Nanobody design against a Synechococcaceae acyl carrier protein

A leucine at the start of a helix, in the conserved Asp-Ser-Leu motif, is the landmark of this site on the Synechococcaceae acyl carrier protein. All structures and binding effects here are computed estimates that still await experimental confirmation.

Target sequence: MGESLPDKQELQDRLIEILHRISGADPSTIKPESLLMEDIGIDSLGFYEILIEADTSFGIRIKEEDLLKFRTVADIQSHLESLDIQPTHAETT

Starting nanobody (VHH): QVQLQESGGGVVGPGGSLRLACAFSGRGLSVKIAAWFRQTPGEERDFVAAIGSDGDGTSYGDFVEGRFTITRDNAKNTVNLQMNFLKPEDTADYYCAAYIRRPGRPAYTYWGQGTQVTVSS

The two are predicted to dock like this:
Amino acid sequence: MGESLPDKQELQDRLIEILHRISGADPSTIKPESLLMEDIGIDSLGFYEILIEADTSFGIRIKEEDLLKFRTVADIQSHLESLDIQPTHAETT
Amino acid sequence: QVQLQESGGGVVGPGGSLRLACAFSGRGLSVKIAAWFRQTPGEERDFVAAIGSDGDGTSYGDFVEGRFTITRDNAKNTVNLQMNFLKPEDTADYYCAAYIRRPGRPAYTYWGQGTQVTVSS
């Protein structure tokens, strides 16, 4: 099996909590389309907190070059899902 | 009032070592992440290293290649960068930064004024 995280919805909920802790933004206002800088208010160093949290919370290493391309919450979610942290819907062979 | 103060820069020969320190000052600070960046004239700042609030998570820029180590001493309110096997391309101004939550406010990034590292033969 190998999966160590909950399904896609739980991953999204955890991500929203992380973004709340980083930025102070109200979790109820954080949407997949929310812009990390303009809507949520994560500043330049705040992006690197995302990198640290991905490693410590999910065991995922995000490269800085990929981190700096993220614009929205959905960008982070999609990146995390593309790494071997899948919900119960395992990819087909 | 939040201030970050770097120290430890200087001139060293290739292959040498330096230890940078960054001290945080202020009351009631919740220092989240701390980091080092570097900049050469006319270029954007390069990410060097970052360390999480409890010292558990670290991340390094690719050019570091295992030569630098970031550490954090919460008892001394400092973050240090041990730099080994220095190369001429490591010559830059090195800036400490910290993502700090003050009581009743969102967290913000604060920057030090920089310390020069020069690696020359």

Residues are numbered sequentially along each chain, without an antibody numbering scheme. The landmark leucine is target L45, and the acidic D43 and E49 lie nearby. Every change was made in the binder and compared with the template, the best design up to that point. The first template was the starting nanobody, which could not be placed on the target with confidence.

Trial 1. A98->S/Y108->H altered two CDR3 residues, neither of which had reliable contacts to begin with. The pair was predicted to be tolerated, with no real gain, and was not kept. S98 only grazed target L45 and H108 only grazed target D43, probably too little to anchor the loop.

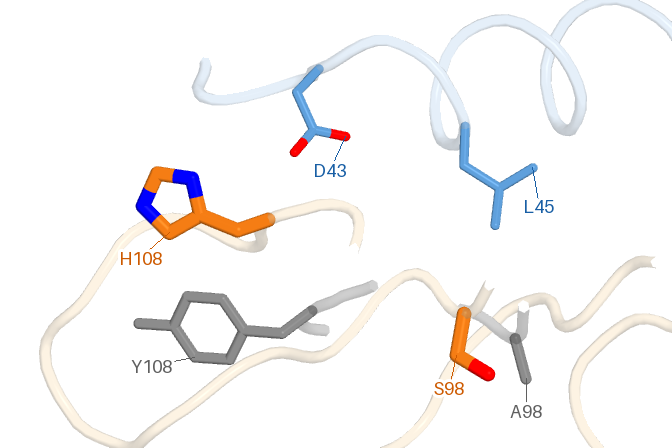
A98->S/Y108->H is shown near target D43 and L45, with old side chains gray, new ones orange and target residues blue. Only one of the repeated predictions is pictured each time, with dashes for its possible hydrogen bonds; a bond that most other predictions lack is treated as absent in the text.

Trial 2. Y99->R replaced a CDR3 aromatic residue whose contacts were likewise undefined. Predicted affinity increased greatly, and this became the template. R99 formed salt bridges with target D43 and E49, hydrogen-bonded to the backbone of I22 and packed against L45 and G46. Arginine probably suits this spot because its long stem can lie on nonpolar surface while its charged tip reaches the acids.

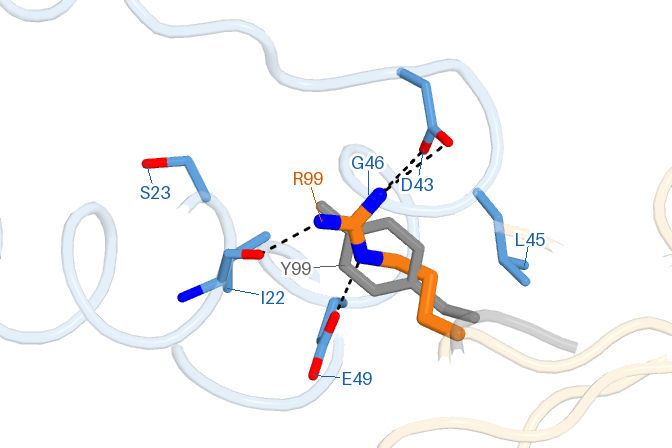
Y99->R is shown with target I22, S23, D43, L45, G46 and E49.

Trial 3. I33->F/A107->M changed a CDR1 residue that packed against target L45, Y48, E49 and I52, and a CDR3 residue that brushed I22. The variant ranked level with the template and was set aside. F33 covered the same four residues, M107 found no lasting partner, and binder A97 gained contact with target L45. The patch apparently had room for an aromatic ring, with no evident benefit.

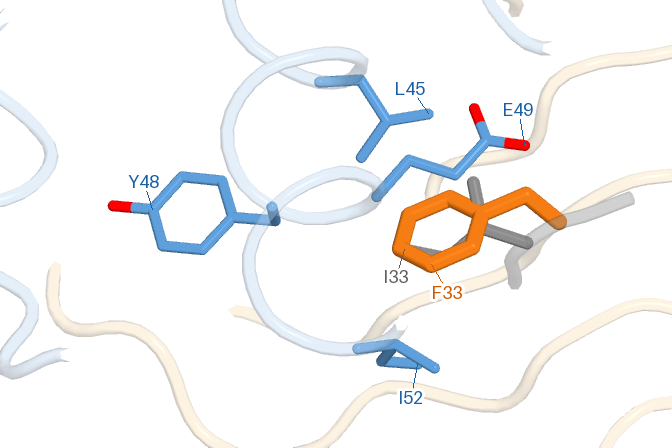
I33->F is shown with target L45, Y48, E49 and I52.

Trial 4. In I51->L/T109->Y, the old CDR2 isoleucine lay at the edge of target I52, while the CDR3 threonine hydrogen-bonded to D43 and packed on L45. The combination was predicted to be severely damaging. L51 remained marginal. Y109 rested on target D43 and L45 but hydrogen-bonded to the I22 backbone instead, and binder R99 lost its D43 salt bridge and L45 packing. The bulky ring may have crowded the arginine, although the two changes were not separated.

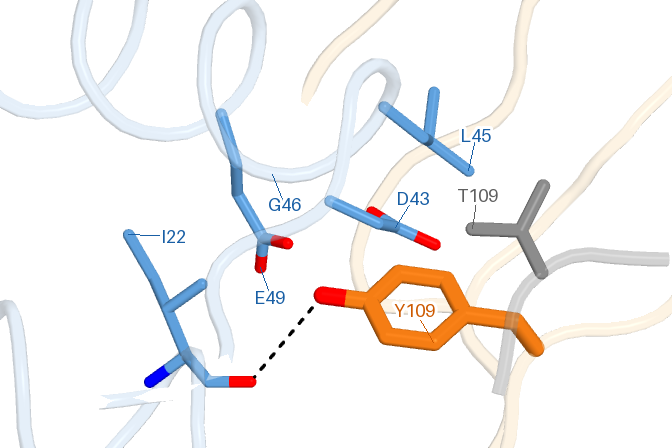
T109->Y is shown with target I22, D43, L45, G46 and E49.

Trial 5. D56->L/R101->H replaced a CDR2 residue that skimmed target T56 and a CDR3 residue that skimmed G24. Predicted affinity hardly moved, and the template stayed. L56 had no persistent contact, and H101 lightly touched target I22 and G24. Binder R99 lost its E49 salt bridge and L45 packing but gained a hydrogen bond to the target G41 backbone, while binder T109 added a backbone hydrogen bond to D43. These gains and losses may have offset each other.

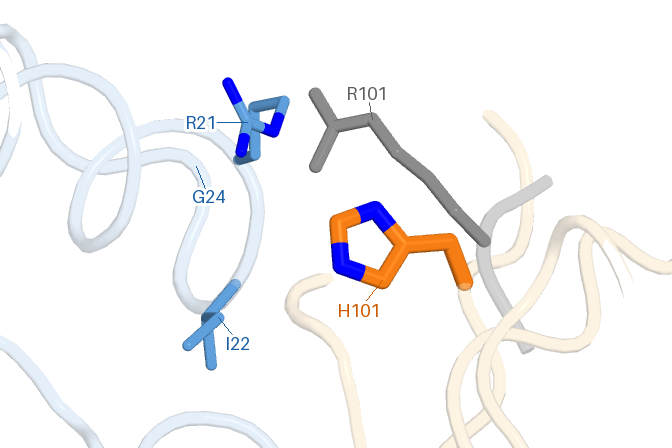
R101->H is shown with target R21, I22 and G24.

Trial 6. R99->V changed the residue that linked target D43, E49 and the I22 backbone and lay against L45 and G46. The variant scored below the template. V99 retained only the packing on L45. A short hydrocarbon side chain can form neither salt bridges nor hydrogen bonds, which likely explains the decline.

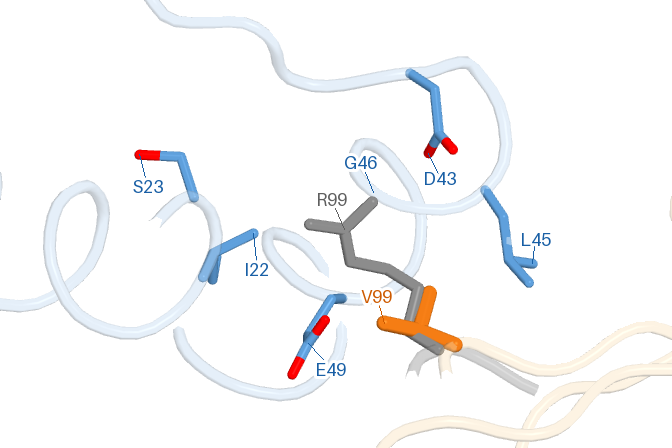
R99->V is shown with target I22, S23, D43, L45, G46 and E49.

Trial 7. I33->Q put an amide in place of the isoleucine resting on target L45, Y48, E49 and I52. It came out far behind in the prediction. The nanobody no longer had a reliable placement, so no new contacts could be assigned. Since phenylalanine had been accepted here, polarity was a likelier cause than size: burying an amide against a largely nonpolar patch is costly.

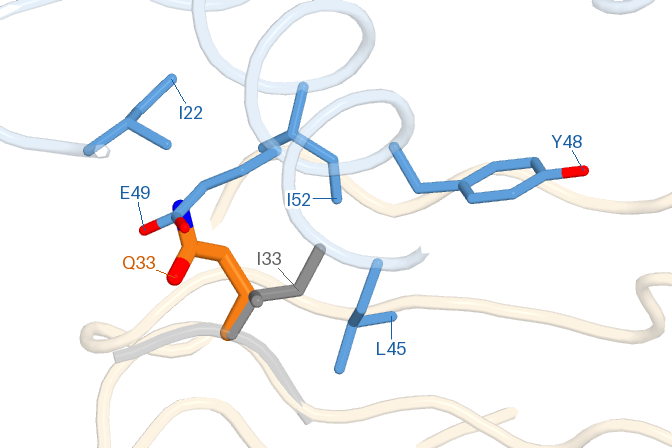
I33->Q, laid onto the template's pose, is shown with target I22, L45, Y48, E49 and I52.

Trial 8. K32->R/T109->S changed a CDR1 lysine that hydrogen-bonded to the backbone of target R21, and the threonine contacting D43 and L45. The pair was predicted to be advantageous and was carried forward. R32 made a salt bridge with target E49 and packed on E49 and R21, despite the like charge of the latter. S109 preserved the threonine's contacts, and binder A50 gained packing on target I52. The added salt bridge is a plausible cause, but neither change was tested alone.

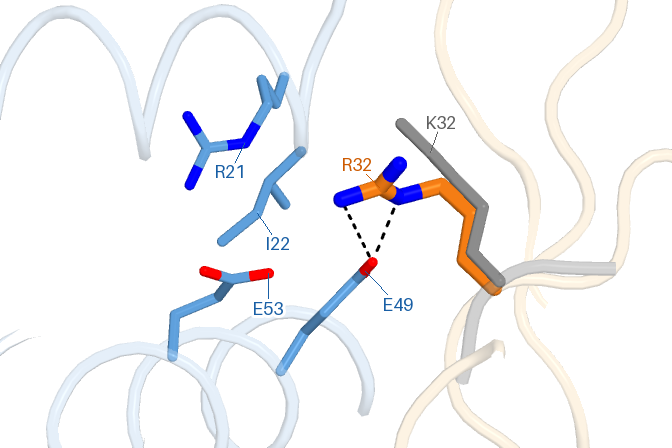
K32->R is shown with target R21, I22, E49 and E53.

Trial 9. D56->E/S109->Y lengthened the acid at the fringe of target T56 and replaced the serine that hydrogen-bonded to D43 and packed on L45. Predicted affinity decreased sharply. E56 made no stable contact. Y109 lay on target D43, L45 and G46 and hydrogen-bonded to E49, while binder R99 lost its D43 salt bridge and L45 packing and binder R32 lost its packing on E49. Tyrosine at 109 had now disturbed R99 alongside two different companion changes, which strengthened the case for crowding.

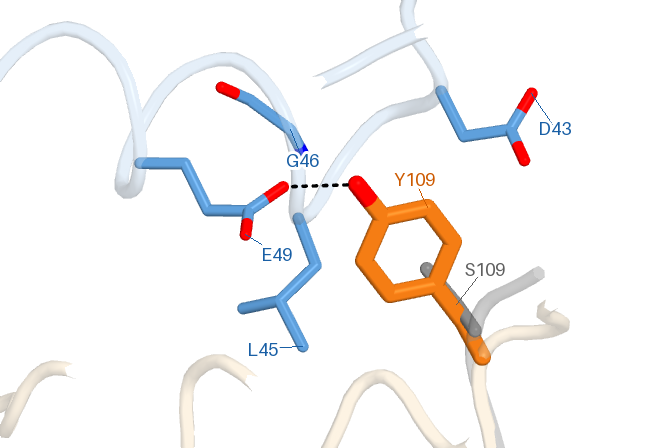
S109->Y is shown with target D43, L45, G46 and E49.

Trial 10. I33->V shortened a side chain that, in this template, packed on target L45, Y48 and E49. The change was predicted to be tolerated but was not adopted. V33 reached only E49, while binder A97 picked up contact with L45, perhaps compensating. Taken with the phenylalanine and glutamine results, this suggested that nonpolar character mattered more here than exact size.

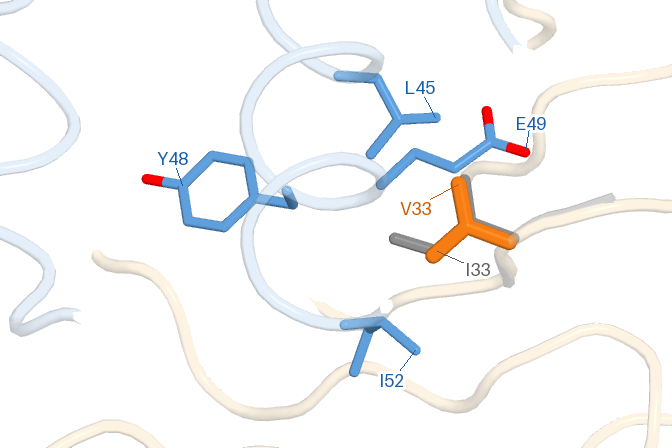
I33->V is shown with target L45, Y48, E49 and I52.

Trial 11. G52->I/P106->N replaced a CDR2 glycine in slight contact with target I52 and a CDR3 proline with no regular partner. The variant ranked lower than the template. The new isoleucine and binder S59 both packed on target I52, but binder A50 no longer did, and N106 just reached target S23 and G24. The contacts did not explain the loss well; replacing a glycine and a proline may have altered the loops' preferred shapes.

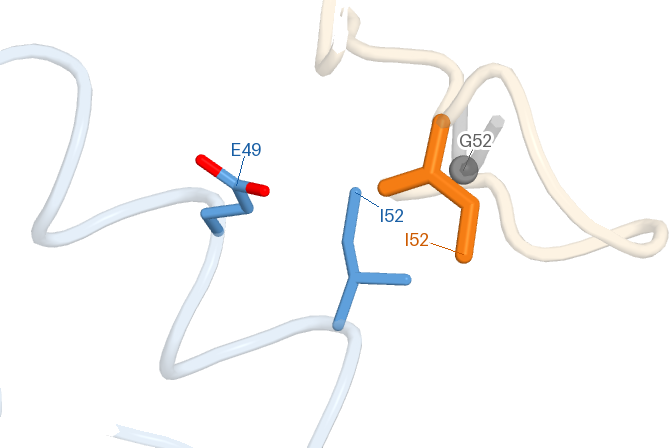
Binder G52->I is shown with target E49 and I52.

Trial 12. R99->Y/S109->T restored two starting residues. The arginine had bridged target D43 and E49 and bonded to the I22 backbone, the serine had bonded to D43, and both had packed on L45. The result scored far below the template. Y99 kept the backbone bond and packed on target I22, D43, L45 and G46, but both salt bridges disappeared, as did the packing of binder A50 on target I52. T109 still bonded to D43 and had worked in an earlier template, so the missing charge at 99 was the likelier cause.

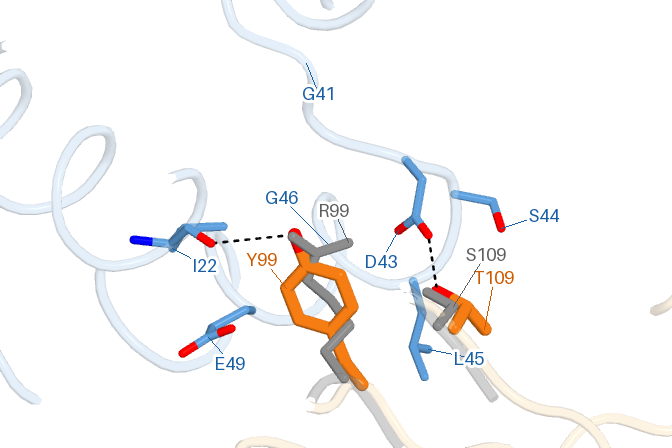
R99->Y/S109->T is shown with target I22, G41, D43, S44, L45, G46 and E49.

Trial 13. T58->V exchanged a hydroxyl for a methyl on a CDR2 residue that only brushed target I52 and D55. The prediction was essentially unchanged, as was the template. V58 touched the same residues just as lightly, so this position was probably too peripheral for the swap to matter.

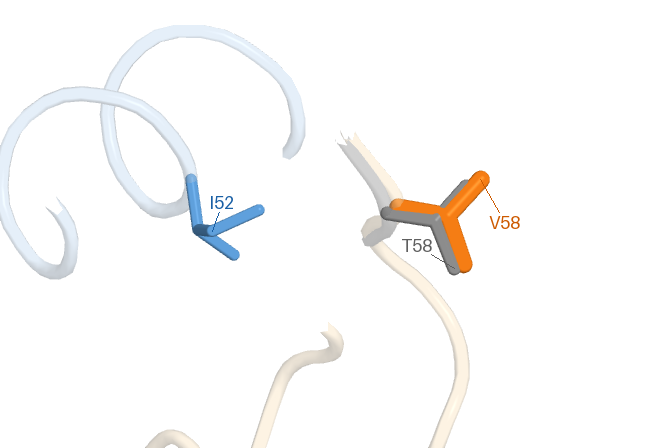
T58->V is shown with target I52.

Trial 14. I33->M/G57->T changed the isoleucine on target L45, Y48 and E49, and a CDR2 glycine that grazed I52 and T56. The pair came out ahead in the prediction and became the template. M33 extended the packing to target I52, while T57 packed on I52 and D55 and hydrogen-bonded to T56. Binder A97 and W111 gained contact with target L45, and R99 added packing on E49. Fuller coverage of the helix probably helped, though the credit could not be divided between the changes.

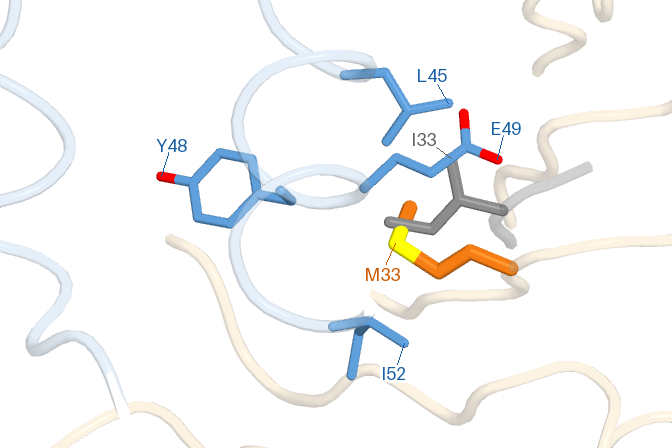
I33->M is shown with target L45, Y48, E49 and I52.

Trial 15. G52->P/R99->V replaced the glycine beside target I52 and the arginine engaging I22, D43, L45, G46 and E49. This was predicted to be highly damaging. P52 packed on target I52 and V99 on L45 and E49, but the salt bridges and hydrogen bond at 99 were gone. Binder T57 lost its packing on I52 and W111 its packing on L45. Binder R32 moved away from target R21 and bonded to the I22 backbone, evidently without making up the deficit. Valine alone had scored lower in an earlier template, and the rigid proline may have added to that cost.

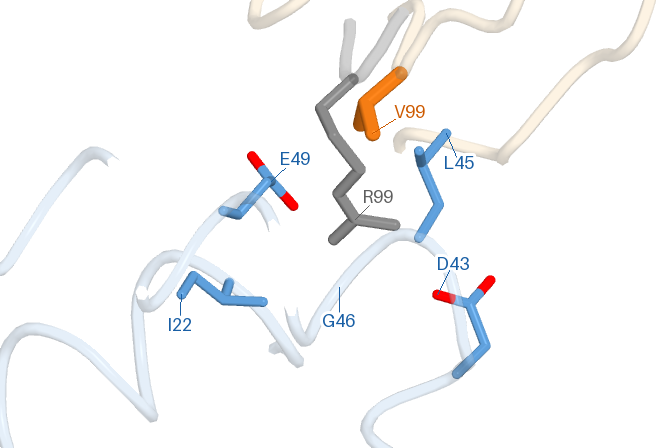
R99->V is shown with target I22, D43, L45, G46 and E49.

Trial 16. G28->N/R101->D changed a CDR1 and a CDR3 residue, neither in sustained contact with the target. The variant ranked alongside the template and was not kept. Both new residues stayed off the interface, which probably explains why even a charge reversal passed without effect. Elsewhere, binder R32 gained a hydrogen bond to the target R21 backbone, and binder F47 packed on target L51.

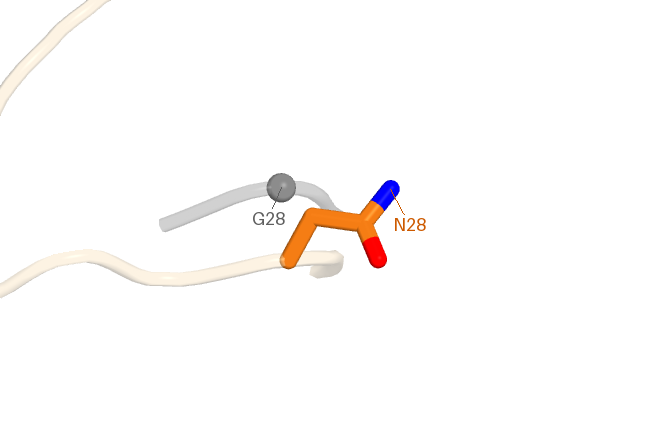
G28->N is shown, with no target residue close enough to be drawn.

The best design was the template from trial 14, carrying K32->R/I33->M/G57->T/Y99->R/T109->S. It ranked far higher than the start and had a confidently predicted interface.

Final sequence: QVQLQESGGGVVGPGGSLRLACAFSGRGLSVRMAAWFRQTPGEERDFVAAIGSDGDTTSYGDFVEGRFTITRDNAKNTVNLQMNFLKPEDTADYYCAARIRRPGRPAYSYWGQGTQVTVSS

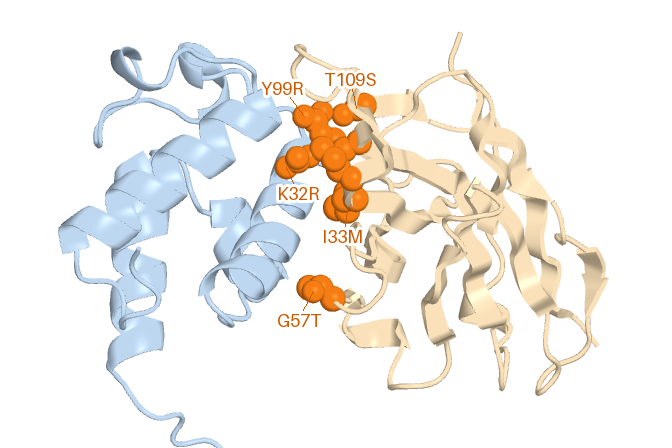
The final complex is shown with the target pale blue, the binder pale orange and the side chains that differ from the start as orange spheres.

Against this target, the predictions favored a binder that covers a nonpolar helix face and pairs with the acids beside it. The clearest preference was for arginine at binder 99, bridging target D43 and E49 and bonding to the I22 backbone. Binder 33 needed a nonpolar side chain over target L45, Y48, E49 and I52, with some freedom in size. Binder 109 suited a small hydroxyl residue, serine or threonine, that bonds to D43.

Two further choices were favored only as parts of pairs: binder R32, which ended with salt bridges to target E49 and E53, and binder T57, which met target I52, D55 and T56. Binder F37, F47, A50, A97 and W111 completed the cover over target L45, Y48 and I52. The predictions argued against valine or tyrosine at 99 and glutamine at 33. Less directly, since each came with a second change, they also argued against tyrosine at 109 and against isoleucine or proline in place of binder G52.